Designing a minibinder against a CENP-V/GFA domain protein

How can a small helical protein cover a surface that mixes aromatic rings, charged side chains and exposed backbone? Burying the rings is useful, but any polar group that gives up water needs another partner. This is the problem posed by our target, a CENP-V/GFA domain-containing protein from Gammaproteobacteria. All structures and outcomes here are computational predictions, not experimental measurements.

Target sequence: MKGSCVCGNVAFAVDVAIEKLYQCHCKICQKQTGTSAVTGCFVATGNFRWISGEDSISSFTKPSGYRYDFCRCCGATVPNMFRSGDKVWIPVGAFDEPISAKVTDHIFVKYKAGWDEIGGDGRLHDEFYPVYE

Starting binder: GKLTEEIFERMYEKMSEFAKRIKARGELKNANKEMSEKIEELAKEEGASEEELQDLKVFFFFEFGFVLFLN

This is the structural model for those sequences.
């Protein structure tokens, strides 16, 4: 599965099927995207590769440690490696091929924009999903 | 806000150790609730605002709490 930024300079690949998606409705995600939420997924670092353009990536980090990376040329959000080094976060909209999986969980819904309506059958969480029901 | 790099690094170290203890325990049923309570405890100790607490929760849950969404 391959993905890229808007201008194509940053490109990546993952070596696993993408079956687990979440959507975050927090204010950071709203400001970062300019819309209602971020749809994301995670892969283990060993299943992720840059194809091109890693040297074109810039970062913004809040004092809380929250970071997003973006293509310096087009501004598109791109994957970023966690500080722990074991996981990579991927904005699902950056994949170049269709993802058949659905969003299973919505987090930080208590901050959802009033003009937004959440569709689908995903579970809604005010903050974060409880581990294993 | 009051959240400085030095404060964040202290919190990160403590949260990293806390997450390791939860994983070593092997029972994850309440792990995210315990994480939330620990973040609130540490944020209160450091004098973080409510806005800073929200940001810290987002960061630490993404950093240590998202085992279920790993592909």
């Amino acid at each position: 599965m391959k993905g890229s930024c808007v201008c194509g300079n940053v490109a990546f690949a993952v070596d696993v099927a993408i079956e687990k998606l979440y959507q975050c409705h927090c204010k950071i995600c709203q400001k970062q995207t300019g819309t209602s939420a971020v749809t994301g997924c995670f892969v283990a670092t060993g299943n992720f590769r840059w194809i091109s353009g890693e040297d074109s990536i810039s970062s913004f980090t809040k004092p809380s440690g929250y970071r997003y990376d973006f293509c310096r040329c087009c501004g598109a959000t791109v994957p970023n490696m966690f500080r722990s080094g074991d996981k990579v976060w991927i904005p699902v909209g950056a994949f170049d091929e269709p993802i058949s999986a659905k969003v299973t969980d919505h987090i930080f819904v208590k901050y959802k924009a009033g003009w937004d309506e959440i569709g689908g059958d995903g579970r809604l969480h005010d903050e974060f999903y409880p581990v294993y029901e | 806000g009051k959240l400085t790099e030095e404060i964040f690094e202290r919190m990160y170290e403590k949260m990293s150790e806390f997450a390791k203890r939860i994983k070593a325990r092997g029972e994850l049923k309440n792990a995210n609730k315990e994480m939330s309570e620990k973040i609130e405890e540490l944020a209160k100790e450091e004098g973080a605002s409510e806005e800073e607490l929200q940001d810290l929760k987002v960061f630490f849950f993404f950093e240590f709490g998202f085992v279920l969404f790993l592909n």

Each mutant is built on the baseline, the best design so far, and compared with it. Residues belong to the binder unless marked as the target's.

1. What does D55H/K57R/F59K/L70M do to the starting design? Result: The calculation disfavors it. In helix 3, R57 keeps the salt bridge to target E127, but H55 loses the one to target K62, and K59 leaves target S64 and G65. In the tail, M70 reaches target A44 and K87 while giving up a backbone hydrogen bond to target K20. The lost pairings probably outweigh that extra reach.

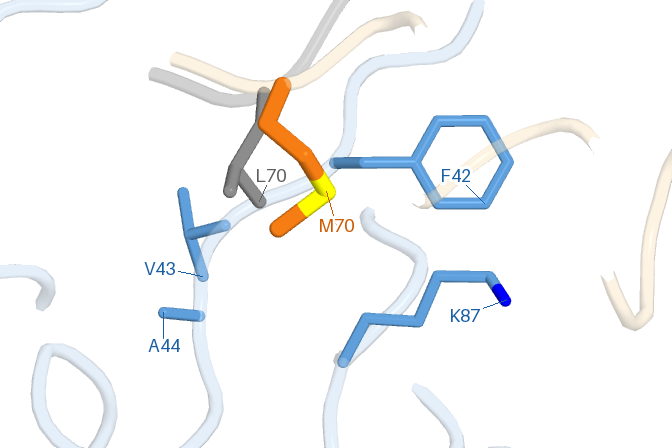
L70M beside target F42, V43, A44 and K87, with the old side chain gray, the new one orange and target residues blue. The close-ups each come from a single predicted structure, whose polar contacts are dashed; some don't hold up in repeat predictions, and the text doesn't count them.

2. How does E9A/A31G/F59L/F66W fare? Result: This mutant is disfavored. A9 in helix 1 cannot keep the salt bridge to target R83, and G31 loses a faint contact. L59 no longer covers target G65, while W66 retains target F42 but leaves target Y22 and I107. The cost may be spread over several positions.

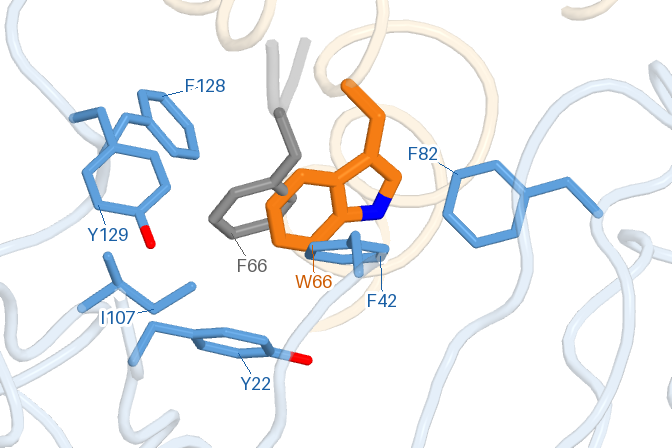
F66W with target Y22, F42 and I107.

3. What follows from N32E/Q54E/K57E/V67L? Result: The calculation disfavors the combination. E32 and E57 both put negative charge near target E127, with E57 replacing a salt bridge. E54 loses the hydrogen bond to target Y111, and L67 only grazes the surface. Repulsion is a likely explanation.

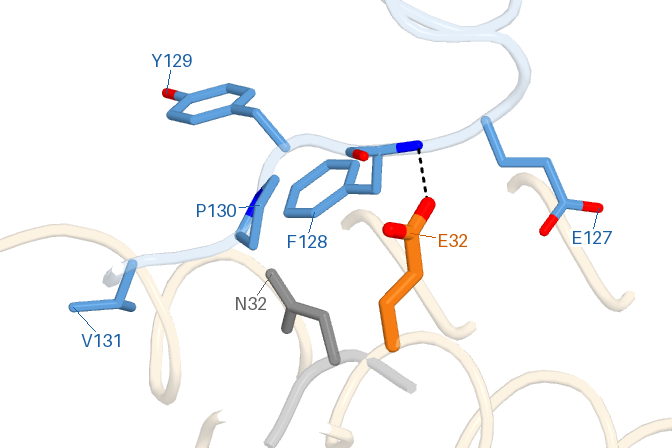
N32E beside target E127, F128 and Y129.

4. What about L3I/D55L/F62Y/F69A? Result: The calculation is indifferent, and the baseline stays. I3 loosens its hold on target P63 and S64, and A69 leaves target Y22, F42 and D105. Meanwhile, L55 trades its salt bridge for broader packing, and Y62 hydrogen-bonds to target Y22 and reaches target F42 and F128. Gains and losses may cancel.

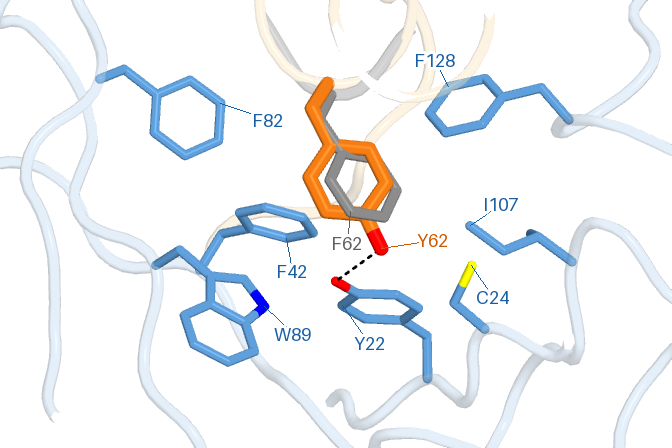
F62Y among target Y22, F42, F82, I107 and F128.

5. How does F8Q/F62L/G65D/F66W compare? Result: It is favored and becomes the baseline. Q8 preserves the packing of helix 1 and adds hydrogen bonds to target R83 and the backbone of target S64. L62 sits against target Y22, F42 and F82. The backbones of L62 and D65 both bond to target K87, and D65 also bonds to target Y129. W66 has no lasting contact, but F69 gains a backbone pairing with target F42. The new polar network plausibly helps, though no substitution is isolated.

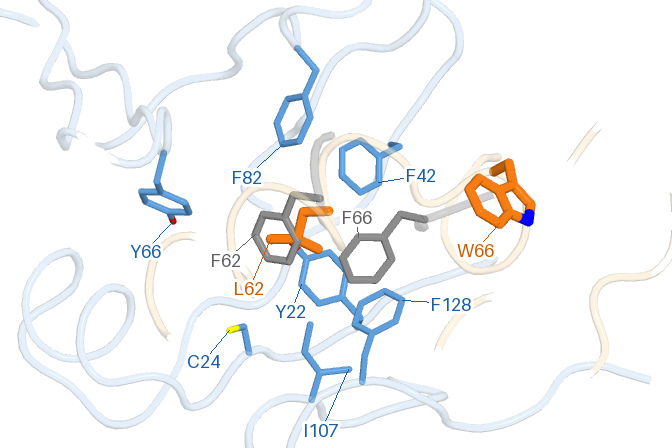
F62L/F66W with target Y22, F42, F82 and I107.

6. What happens with S36R/Q54A/F59Y/V67F? Result: The calculation favors this mutant, and its substitutions are carried forward. Y59 covers target S64, G65 and Y66 just as phenylalanine does. A54 gives up the hydrogen bond to target Y111, F67 leaves target Y132 to brush target K20, and R36 remains marginal at target E127. These contacts do not explain the gain.

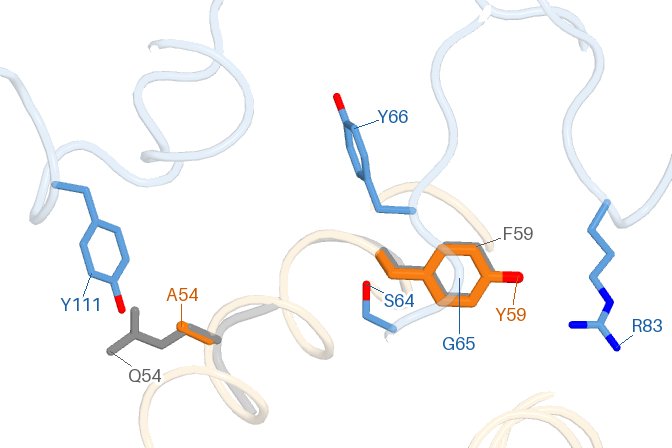
F59Y/Q54A near target S64, G65, Y66 and Y111.

7. What is the effect of L3E/Y12F/N32E/F69W? Result: It is strongly disfavored. E3 abandons target P63 and S64, while E32 and the unchanged Q8 lose hydrogen bonds to the target backbone. F12 still meets target R83. The larger W69 spreads onto target K20, L21, I107 and Y129 and bonds to target D105, but its added contacts apparently cannot offset the losses.

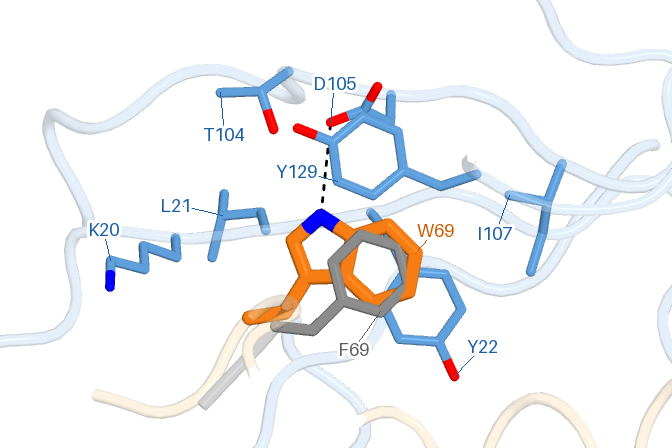
F69W among target K20, L21, Y22, D105, I107 and Y129.

8. Where does Q8F/Y59F/D65L/W66F lead? Result: The calculation disfavors it. F59 keeps the same neighbors, and F66 returns to target Y22 and F42. However, F8 cannot make glutamine's hydrogen bonds, and target K87 loses its bonds to the backbone at positions 62 and 65. Here polar pairing seems more valuable than extra nonpolar contact.

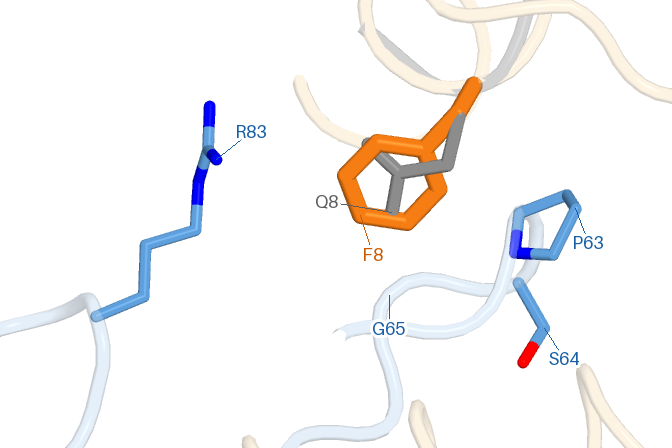
Q8F beside target S64, G65 and R83.

9. How is Y12F/N30R/D55G/F69L received? Result: This set is disfavored. F12 keeps its contact, and R30 stays clear of the target. G55 loses the salt bridge to target K62 and most contact with target I28. L69 holds target Y22 and F42 but not D105 or F128. Unlike L55 in mutant 4, glycine offers no packing in exchange, and it may also loosen the helix.

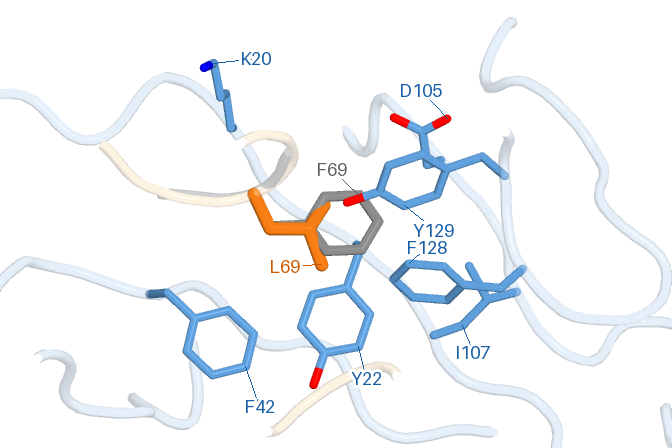
F69L with target Y22, F42, D105 and F128.

10. What comes of Q8N/K33E/A54E/L70H? Result: The calculation strongly disfavors it. The shorter N8 keeps its hydrogen bonds but leaves target G65, and L3 slips off target P63 and S64. E54 bonds to target Y111 while placing a like charge near target E127. H70 loses leucine's packing and backbone bond, and E33 has no partner. Repulsion and a shifted N-terminus may both contribute.

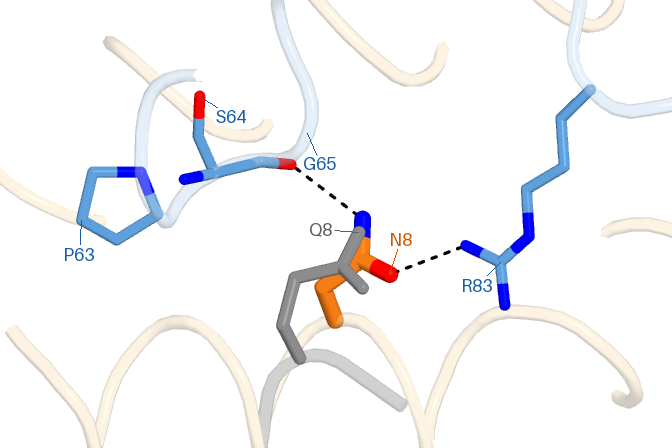
Q8N beside target P63, S64, G65 and R83.

11. How does L3Y/Y12E/F61K/L62V behave? Result: It is strongly disfavored, and no reliable binding arrangement is predicted. In the baseline, these positions cover target P63, S64, R83, F128 and the Y22/F42/F82 cluster. Putting charge at 61 and shortening 62 could undermine the nonpolar center, but there are no dependable new contacts to confirm this.

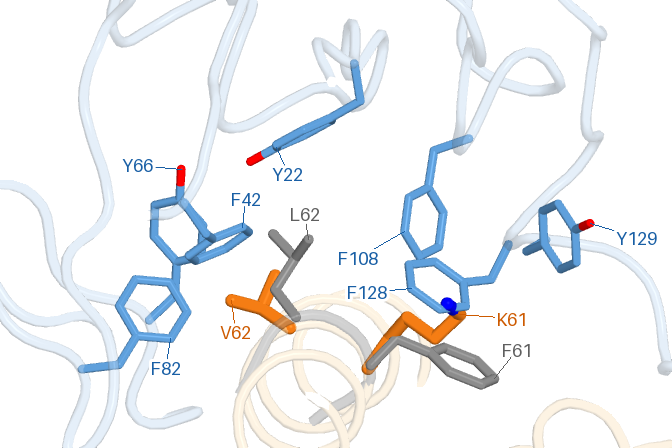
L62V/F61K laid onto the baseline's pose, near target Y22, F42, F82 and F128.

12. What does N30Q/A54Q/D65M/F69K bring? Result: The mutant is disfavored by the calculation. Q54 regains contact with target Y111, and Q30 stays away from the interface. M65 adds target F42, but the backbone bonds from positions 62 and 65 to target K87 disappear. K69 leaves the aromatic cluster and merely skims target K20, to which L70 no longer bonds. The tail appears less well seated.

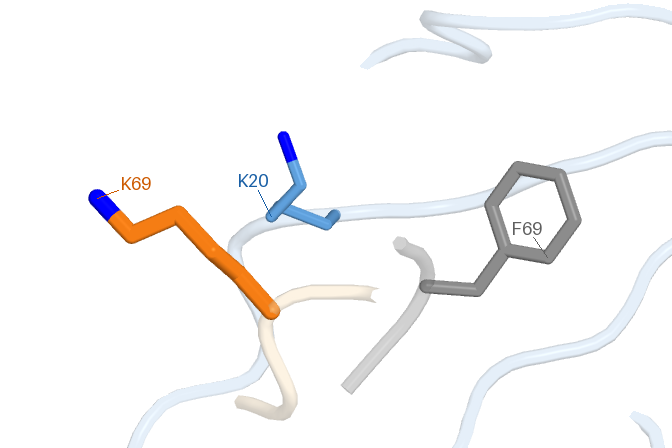
F69K near target K20, with the old binder laid onto the new pose.

13. And K29E/F61M/D65S/F69K? Result: The calculation disfavors this combination. E29 loses contact with target E133, while M61 still covers target F128. K69 forms a salt bridge with target D105, but approaches the positive target R123 and leaves the rings. With S65, the backbone bonds to target K87 again vanish. Every replacement of D65 shares this loss, suggesting that aspartate helps shape the loop.

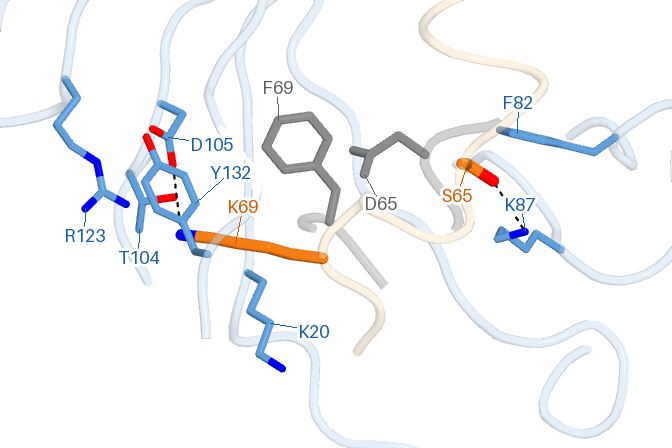
F69K/D65S with target K20, F82, K87, D105 and R123.

14. What is the verdict on K33E/A48L/F61M/L70H? Result: It is neither favored nor disfavored, so the baseline stands. E33 and L48 lie off the interface, and M61 maintains contact with target F128. H70 disengages and F69 leaves target Y22 and D105, with little apparent cost. Since K33E/L70H also appears in mutant 10, the large penalty there more likely involves Q8N or A54E.

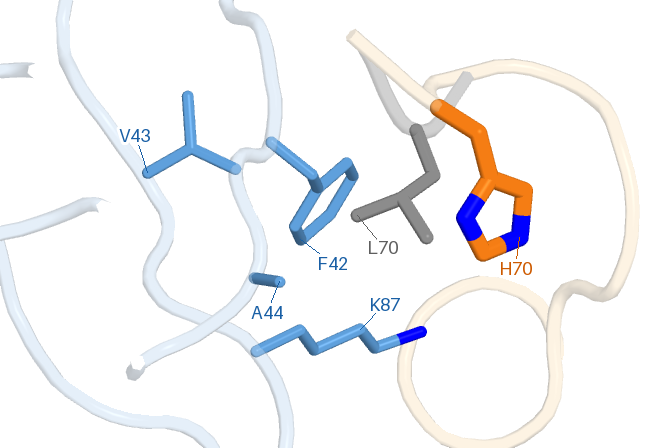
L70H near target F42, V43, A44 and K87.

15. How does L28H/L56Q/F61I/F69Y perform? Result: The calculation strongly disfavors it and cannot place the binder with confidence. Polar side chains replace L28, at the edge of target Y132, and L56, against target S64. I61 changes the shape facing target F128, and Y69 adds a hydroxyl to a ring lying among aromatics. Either the interface or the binder's own fold might suffer.

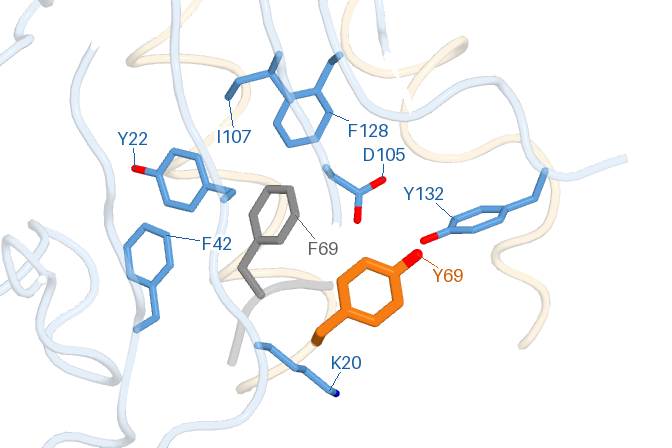
F69Y laid onto the baseline's pose, beside target Y22, F42, D105 and F128.

16. What happens with F61L/E63L/L68I/F69N? Result: It is strongly disfavored, with no trustworthy model of the complex. Leucine cannot reproduce the hydrogen bonds from the E63 side chain to the backbone of target R83 and S84. N69 removes a ring, while L61 and I68 reshape the side chains facing target F128 and Y129. Losing polar and nonpolar anchors together is a plausible cause.

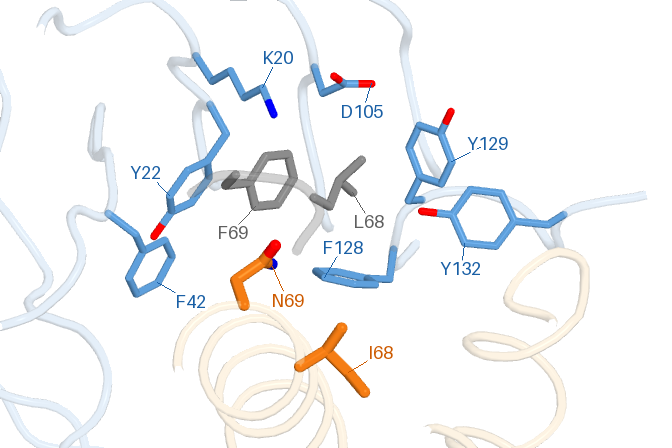
F69N/L68I laid onto the baseline's pose, near target Y22, F42, F128 and Y129.

The best design overall is mutant 6, which carries F8Q/S36R/Q54A/F59Y/F62L/G65D/F66W/V67F. The calculation strongly favors it over the start and models its interface with confidence.

Final sequence: GKLTEEIQERMYEKMSEFAKRIKARGELKNANKEMREKIEELAKEEGASEEELADLKVYFFLEFDWFLFLN

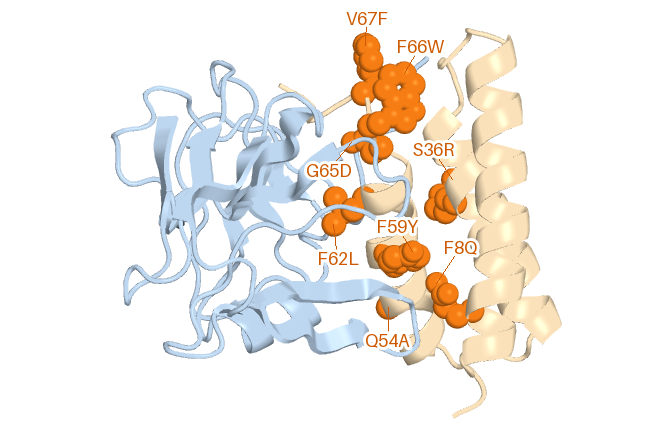
The final complex, with the target pale blue, the binder pale orange and side chains that differ from the start as orange spheres.

What, then, does this target want? The predictions favor a nonpolar center on helix 3 and the tail: V58 against target C26, Y66 and F108, an aromatic at 59 over target S64 to Y66, phenylalanine or methionine at 61 against target F128, and leucine at 62 against target Y22, F42 and F82. Phenylalanine is the safest choice at 69, although alanine is tolerated alongside F62Y and other changes. At the other end of the chain, L3 covers target P63 and S64.

Around that center, the predictions favor matched polar groups: Q8 toward target S64 and R83, E9 toward target R83, D55 toward target K62, and K57 toward target E127. N32, E63 and N71 bond to the target backbone, and D65 appears to support the bonds to target K87. The predictions argue against acids at 32, 54 or 57 near target E127, lysine in place of the rings at 59, 61 or 69, and trading hydrogen bonds for bulk. Because substitutions come in groups, each of these preferences remains an inference.